# A nanobody against a DUF2190 domain-containing protein from Sphingomonadales

Target sequence: MQKKPILTLSVAAAEALTKNRFVSHDGSQTGAGEKAFGVAPYDVAAGEAAPLDVIGTTLLELGGTVTVGMGLKADASGRAVDHGGAGSLNARALQAGAIGDVVEAILIP

Starting nanobody, numbered sequentially like the target: QVQLQESGGGSVQPGGSLTLSCAASGYDDDVLLEGWFRQAPGKENEGVAAILIGSGFKTYADSVKGRFTISRDNAKDTVYLRMNSLKPEDTAIYYCASEVLDEEELKLDEYWGQGTQVTVSS

A model of the two together, with the target as the first chain:
């Protein structure tokens, strides 16, 4: 799997963060339909500095079935799911996949 | 067809203020970031300030924090850089730039203005 981040910014992790999932600006794992700031490229412990992919492409764990070009939002665990026209648009898929797959996506911060 | 037009540059004494404007037109796709970069003589281009359009988050180079403020008027597609407490080391050509998602090609495009000169000298 390849990714090409253009902008990486750090936040302090407000809780334990799971790799390849959306992270909000306050350092929390992004909740369902919430606006993400970026994506953590590896697991981060609470209180530690989390480098986030913010602009460019990143790797995202899927929470459901995704097709190429699909708009993505966060599920309750910060995984990428079909935006479906509701909630915050956080990314666009570059690859198709199913729940549990990791795909490349273009970030929309 | 995308055009970025900077204005507001000029000469000012140390401690002075300037506000730069960047008027954008022709966006067909989602703008992800707009920001200011600068190039001083003999130096590499460096990021000064940027705003993430979706979240509204703003980031600044350490050398300008507390002195410069970026803002955006979404209705006018115009980004501003208010520069206070200017120093001779802020002398540079300032460029407006944007990163845009091309949803049809699924890629990021980069656009630049032509630059505006800021000169800070006694």
């Amino acid at each position: 799997m390849q990714k090409k981040p253009i902008l990486t910014l750090s936040v302090a992790a407000a809780e334990a963060l799971t790799k390849n999932r959306f992270v909000s600006h306050d350092g929390s794992q992004t909740g369902a339909g919430e606006k993400a700031f970026g994506v953590a490229p590896y697991d981060v412990a609470a209180g530690e500095a989390a480098p986030l992919d913010v602009i460019g492409t990143t790797l995202l764990e899927l929470g459901g079935t995704v097709t190429v070009g699909m708009g993505l939002k966060a599920d309750a665990s910060g995984r990428a799911v079909d935006h479906g026209g509701a909630g915050s648009l956080n990314a666009r898929a570059l690859q198709a996949g199913a729940i549990g797959d990791v795909v490349e996506a273009i970030l929309i911060p | 067809q995308v055009q970025l037009q900077e204005s507001g540059g000029g000469s000012v004494q140390p401690g002075g203020s300037l506000t730069l404007s960047c008027a954008a037109s022709g966006y067909d796709d989602d703008v992800l970031l707009e920001g200011w970069f600068r190039q001083a003589p003999g130096k590499e281009n460096e990021g000064v300030a940027a705003i993430l359009i979706g979240s509204g988050f703003k980031t600044y180079a350490d050398s300008v924090k507390g002195r410069f403020t970026i803002s955006r008027d979404n209705a006018k597609d115009t980004v501003y850089l208010r520069m206070n407490s200017l120093k001779p080391e802020d002398t540079a050509i300032y460029y407006c730039a944007s990163e845009v998602l091309d949803e049809e090609e699924l890629k990021l495009d980069e656009y630049w203005g032509q630059g505006t000169q800021v000169t800070v000298s006694s």

All structures and binding effects described here were predicted by computation, not measured.

## Around target Phe37 and Ile55

The first mutant combined p.Ser55Ile in CDR2 with p.Glu99Tyr in CDR3. Ser55 had made a backbone hydrogen bond to target Pro109, while Glu99 only grazed target Ile6. With both mutations applied, predicted binding strengthened, and this became the best design so far. Ile55 lay against target Lys35 and Phe37, and Tyr99 against Ile6, although binder positions 54 and 55 lost their backbone bonds to Pro109. Added nonpolar contact probably outweighed that loss, but the credit could not be divided.

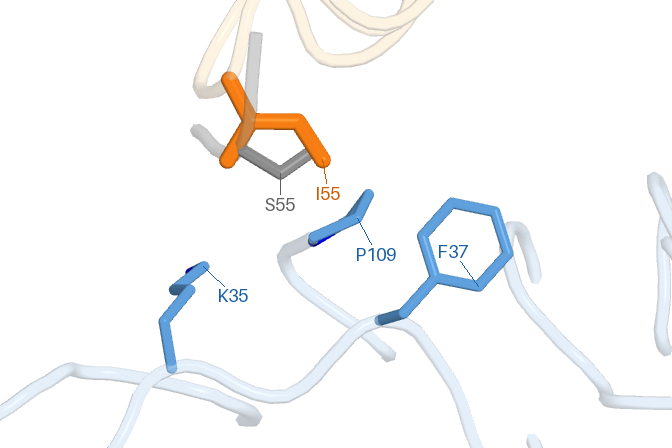
The p.Ser55Ile site with target Lys35, Phe37 and Pro109, showing the old side chain in gray, the new in orange and the target in blue. Here and below, any dashes link polar atoms that lie close in one sampled model; the description keeps to bonds found in a majority of the models.

Next came p.Leu52Tyr with p.Leu108Ile. Binder Leu52 sat among target Phe37, Val54, Ile55 and Pro109, whereas Leu108 brushed target Ile6, Ile55, Gly56 and Ile106. The model expected binding to fall sharply. It found no reliable placement for the nanobody, perhaps because tyrosine fitted poorly in leucine's hydrophobic niche.

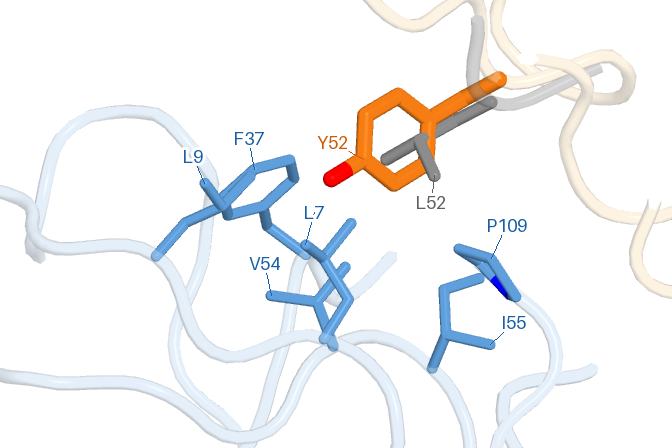
The p.Leu52Tyr site with target Phe37, Val54, Ile55 and Pro109.

Introducing p.Leu52Lys and p.Ile55Trp replaced both that leucine and the isoleucine beside target Lys35 and Phe37. What came back was a steep decline in predicted binding. The complex was unresolved; a buried charge, an oversized ring or both could have been responsible.

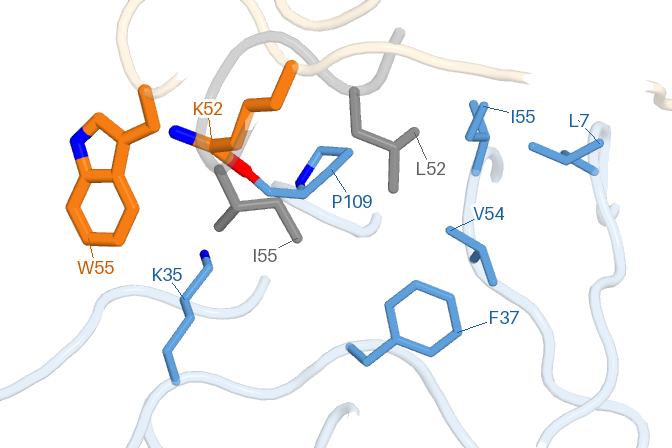
The p.Leu52Lys and p.Ile55Trp sites with target Lys35, Phe37, Val54, Ile55 and Pro109.

The pair p.Leu32Pro and p.Tyr99His changed a CDR1 leucine that skimmed target Ile55, Leu107 and Ile108, and the tyrosine on target Ile6. Modelled contact with the target weakened greatly. No dependable arrangement emerged. Proline may have distorted the loop, and histidine offered Ile6 a smaller, more polar partner.

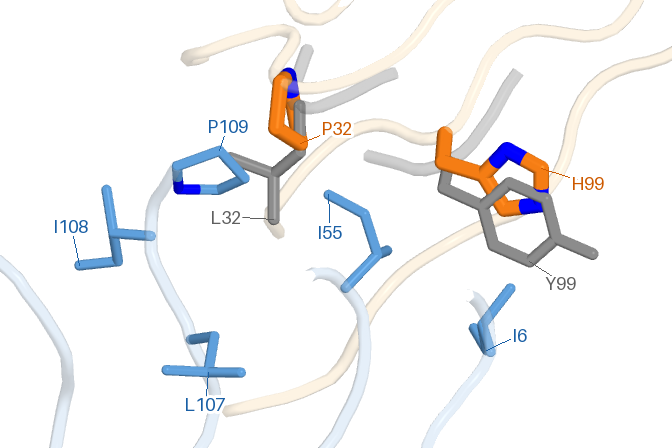
The p.Tyr99His and p.Leu32Pro sites with target Ile6, Ile55, Leu107 and Ile108.

In p.Leu33Gln with p.Phe57Tyr, the outgoing leucine had rested on target Ile55, and the phenylalanine on target Leu9, His25 and Phe37. Binding was expected to drop a long way. The model could not settle on a complex, and since both mutations put polar groups on nonpolar surface, either was a suspect.

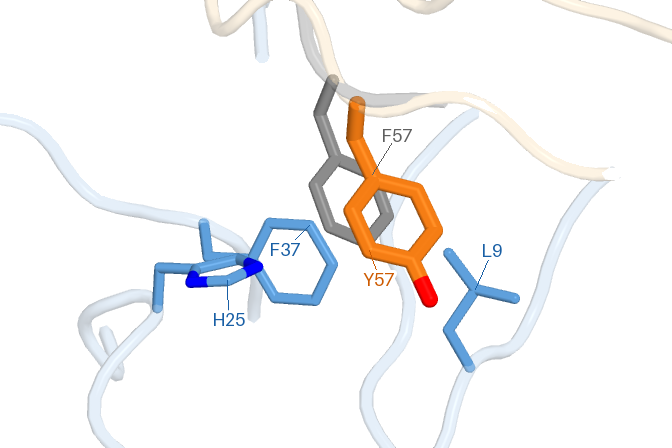
The p.Phe57Tyr site in the double mutant, with target Leu9, His25 and Phe37.

## CDR2 beside target Leu9 and His25

On its own, p.Phe57Tyr added a hydroxyl to the ring lying against target Leu9, His25 and Phe37. It brought no real shift in predicted binding, and Phe57 stayed. Tyr57 kept Leu9 and Phe37 but lost His25. That tolerance pointed to Gln33 as the likelier problem in the previous mutant.

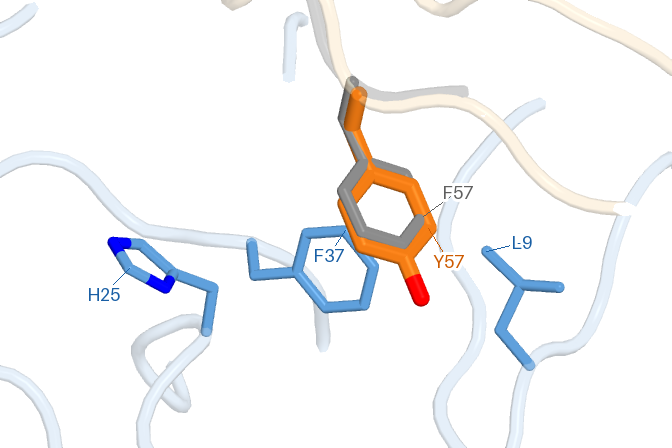
The lone p.Phe57Tyr mutation with target Leu9, His25 and Phe37.

The following mutant paired p.Phe57Leu, at the same ring, with p.Thr59Leu, where threonine touched target Leu9. Predicted binding persisted about unchanged, and neither mutation was kept. Leu57 held His25 and Phe37, while Leu59 covered Leu9. Binder Leu32 also reached target Ile108, and the backbone bonds to Pro109 returned, so several adjustments may have offset the missing ring.

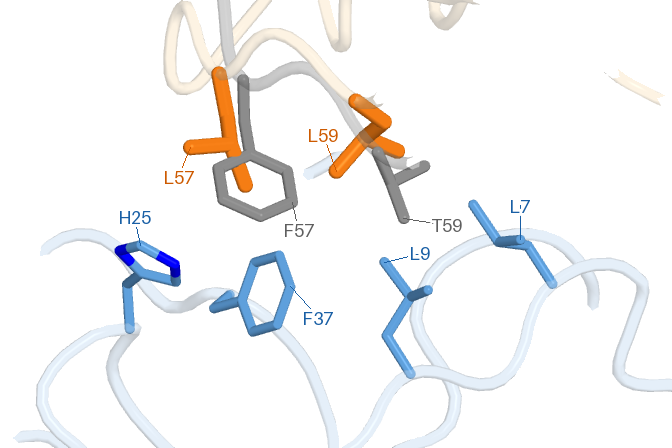
The p.Phe57Leu and p.Thr59Leu sites with target Leu7, Leu9, His25 and Phe37.

For p.Thr59Arg, which again replaced the threonine on target Leu9, the model expected a large fall in binding. It gave no trustworthy structure. A long, charged side chain was plausibly a poor neighbour for that leucine.

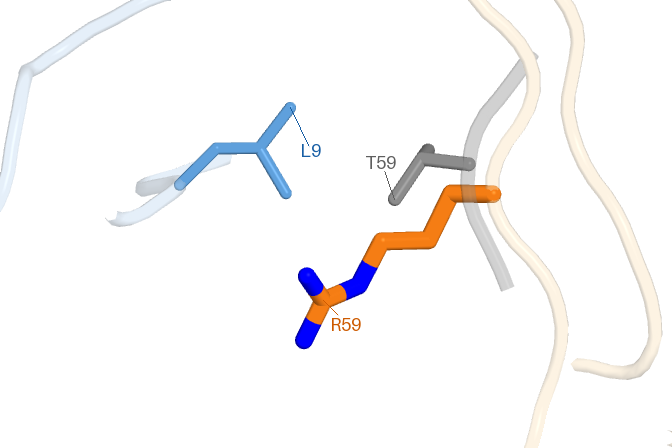
The p.Thr59Arg site with target Leu9.

## The hydrophobic centre and its flanks

The mutations p.Leu52Trp and p.Leu106Met altered the leucine amid target Phe37, Val54, Ile55 and Pro109, and a CDR3 leucine on target Gly69 and Leu94. The result was a severe decline in computed binding. The nanobody again could not be placed with confidence. Crowding by tryptophan would fit the earlier tyrosine result, though methionine's part was unknown.

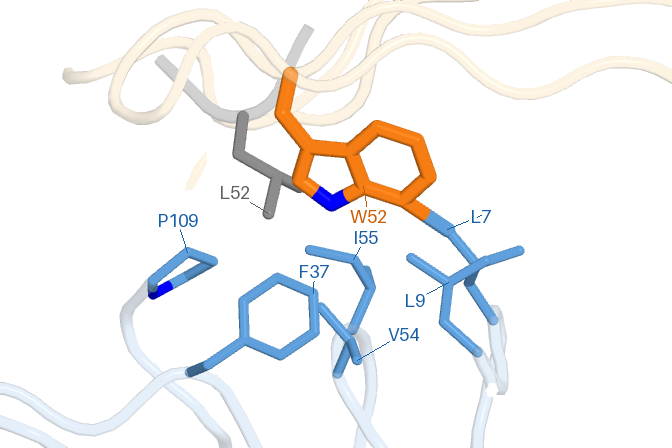
The p.Leu52Trp site with target Phe37, Val54, Ile55 and Pro109.

When p.Ile55Tyr replaced the binder isoleucine against target Lys35 and Phe37, predicted binding weakened markedly. Tyr55 kept only Phe37, and far away binder Glu103 lost its packing against target Arg92. The ring may have been too bulky here, shifting the whole nanobody.

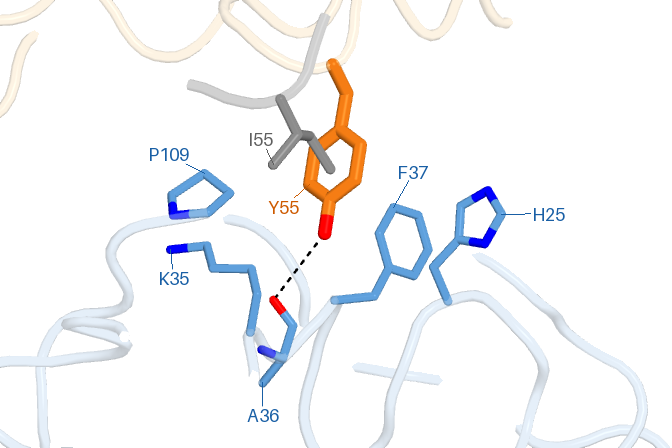
The p.Ile55Tyr site with target His25, Lys35, Phe37 and Pro109.

For p.Leu33Met, at the CDR1 contact with target Ile55, the model expected binding to rise, and this mutant became the best design so far. Met33 still lay on Ile55, while binder Leu52 lost target Phe37, so the contacts did not explain the gain. A flexible side chain that stayed nonpolar, unlike glutamine, may simply have fitted better.

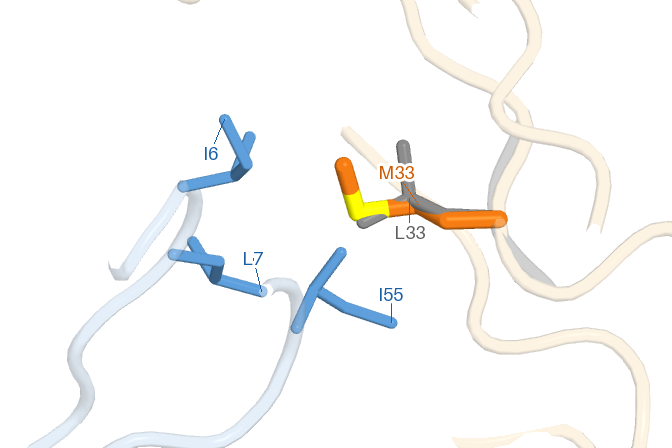
The p.Leu33Met site with target Ile6, Leu7 and Ile55.

## CDR3 at target Arg92, and CDR2 across the interface

Binder Glu103 lay along target Arg92 and formed a salt bridge with it. Introducing p.Glu103Trp gave a decline in predicted binding. Trp103 touched target Leu89, Arg92 and Ile108 and made a backbone hydrogen bond to Arg92, which binder Leu106 now also reached. The broader contact apparently did not repay the lost charge pair.

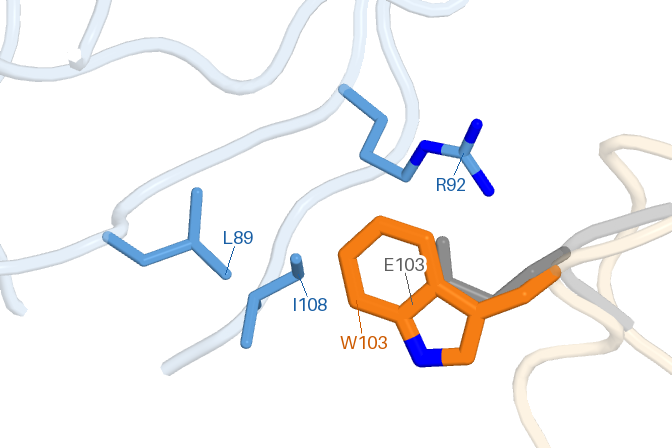
The p.Glu103Trp site with target Leu89, Arg92 and Ile108.

Together, p.Leu52Asp and p.Glu103Gly removed the leucine on target Val54, Ile55 and Pro109 and the glutamate paired with Arg92. Modelled binding weakened drastically. No credible complex remained, consistent with burying a carboxylate, losing the salt bridge, or both.

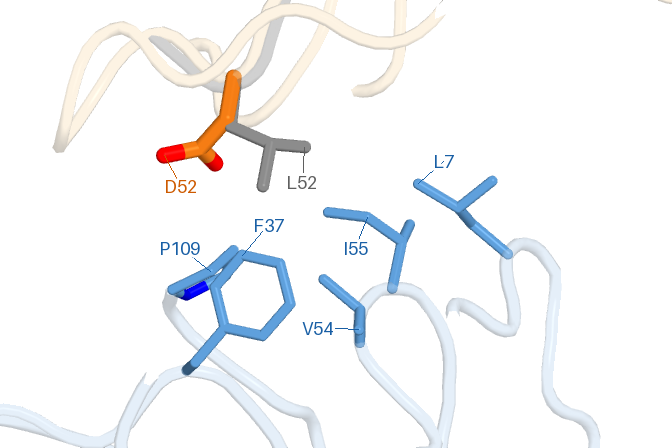
The p.Leu52Asp mutant laid onto the earlier design's pose, with target Phe37, Val54, Ile55 and Pro109.

The next mutant carried p.Ile55Val, beside target Lys35 and Phe37, and p.Leu101Phe, where leucine rested on target Ile106 and Ile108. Binding was expected to fall. Val55 lost both partners and merely grazed Pro109, whereas Phe101 kept its own and added Arg92; binder Leu32 also gained target Ile108. Valine's shorter reach was a plausible cause, though it was not tested alone.

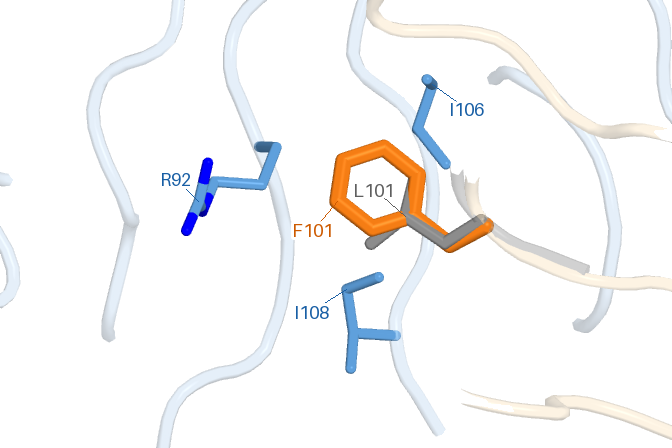
The p.Leu101Phe site with target Arg92, Ile106 and Ile108.

Then p.Phe57Leu was tried singly, removing the ring from target Leu9, His25 and Phe37. This produced a large decline in predicted binding. Leu57 retained only His25, and Glu103 lost its packing on Arg92, although binder Leu52 regained Phe37 and the backbone bonds to Pro109 reappeared. The earlier, tolerated Leu57 may have depended on Leu59 covering Leu9, but that mutant also lacked Met33.

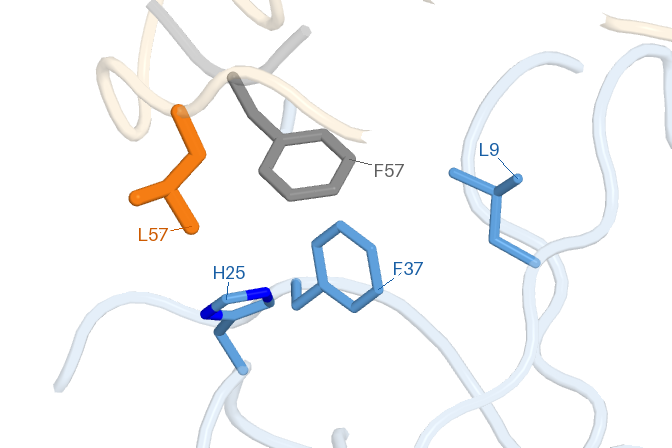
The lone p.Phe57Leu mutation with target Leu9, His25 and Phe37.

When p.Leu101Ala trimmed the leucine on target Ile106 and Ile108, computed binding weakened. Ala101 scarcely reached Ile106. Binder Tyr99 picked up target Ile55 and binder Leu108 picked up Gly56, but these evidently did not make up for the uncovered hydrophobic patch.

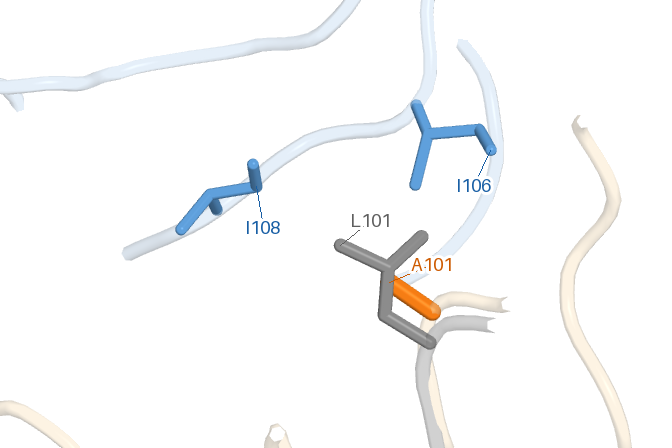
The p.Leu101Ala site with target Ile106 and Ile108.

## Near the target's two ends

Binder Leu32 made only glancing contact with target Ile55, Leu107 and Ile108. For p.Leu32Arg, the model expected binding to fall steeply. No convincing complex formed. Even a light contact can sit in surroundings too nonpolar for a charge, or the leucine may have supported CDR1's shape.

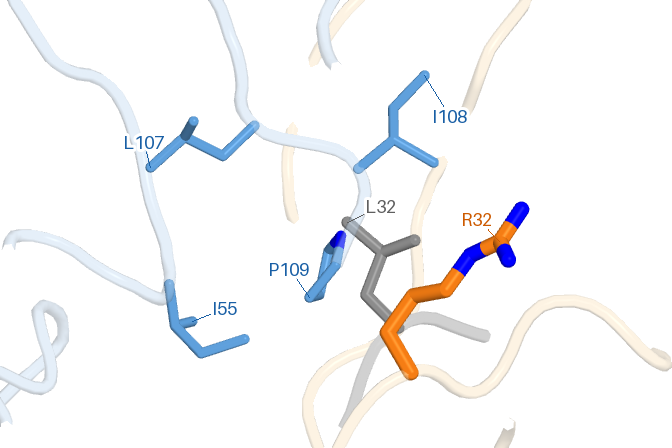
The p.Leu32Arg site with target Ile55, Leu107, Ile108 and Pro109.

Introducing p.Thr59Met at the contact with target Leu9 gave a large decline in predicted binding. Yet Met59 touched both Leu7 and Leu9, and binder Leu32 and Leu52 gained target Ile108 and Phe37, respectively. The contacts did not account for this result.

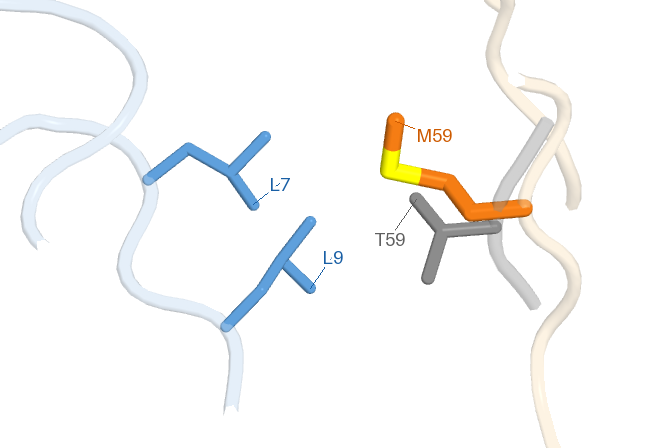
The p.Thr59Met site with target Leu7 and Leu9.

The pair p.Gly54Arg and p.Leu108Ile changed a glycine just touching target Pro109 and a leucine in light contact with target Ile6, Ile55 and Gly56. Predicted binding strengthened, and both were kept. Arg54 lay against target Ile108, despite the nearby positive charge of Lys35. Binder Ile108 settled on target Ile6, Gly56 and Ile106, and binder Leu106 regained Leu94. Closer packing probably helped, though neither mutation was isolated. The result also made Tyr52 the likelier culprit in the earlier mutant containing p.Leu108Ile.

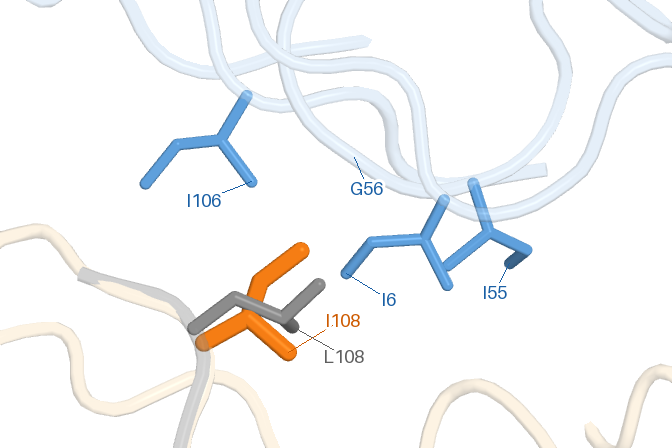
The p.Leu108Ile site with target Ile6, Ile55, Gly56 and Ile106.

## The whole interface

That last mutant was the best overall, carrying p.Leu33Met, p.Gly54Arg, p.Ser55Ile, p.Glu99Tyr and p.Leu108Ile. It was predicted to bind far better than the starting nanobody, with a confidently modelled interface.

Final sequence: QVQLQESGGGSVQPGGSLTLSCAASGYDDDVLMEGWFRQAPGKENEGVAAILIRIGFKTYADSVKGRFTISRDNAKDTVYLRMNSLKPEDTAIYYCASYVLDEEELKIDEYWGQGTQVTVSS

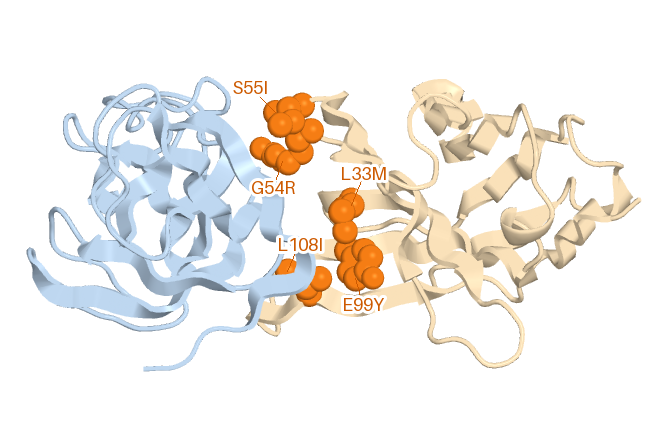
The final complex, with the target in pale blue, the binder in pale orange and side chains differing from the start as orange spheres.

The predictions favored closely fitted nonpolar side chains over most of this surface. At the centre, that meant binder Leu52 on target Ile55 and Pro109, and Met33 on target Leu7 and Ile55. In CDR2 they also favored isoleucine at 55 against target Lys35 and Phe37, phenylalanine or tyrosine at 57 over Leu9 and Phe37, and threonine at 59. Binder Leu32 and Arg54 both met target Ile108.

In CDR3, the favored design put Tyr99 and Ile108 on target Ile6, Leu101 on target Ile106 and Ile108, and Leu106 on target Gly69 and Leu94. An acidic side chain at 103 was preferred opposite target Arg92.

The predictions argued against aromatic or charged residues at binder position 52, although each was tried only alongside another mutation. They also disfavored large rings at 55, arginine at 32, arginine or methionine at 59, and shrinking 57 or 101 alone. Extra contacts were no guarantee of better predicted binding, which seemed to depend on matching size and polarity while preserving the salt bridge.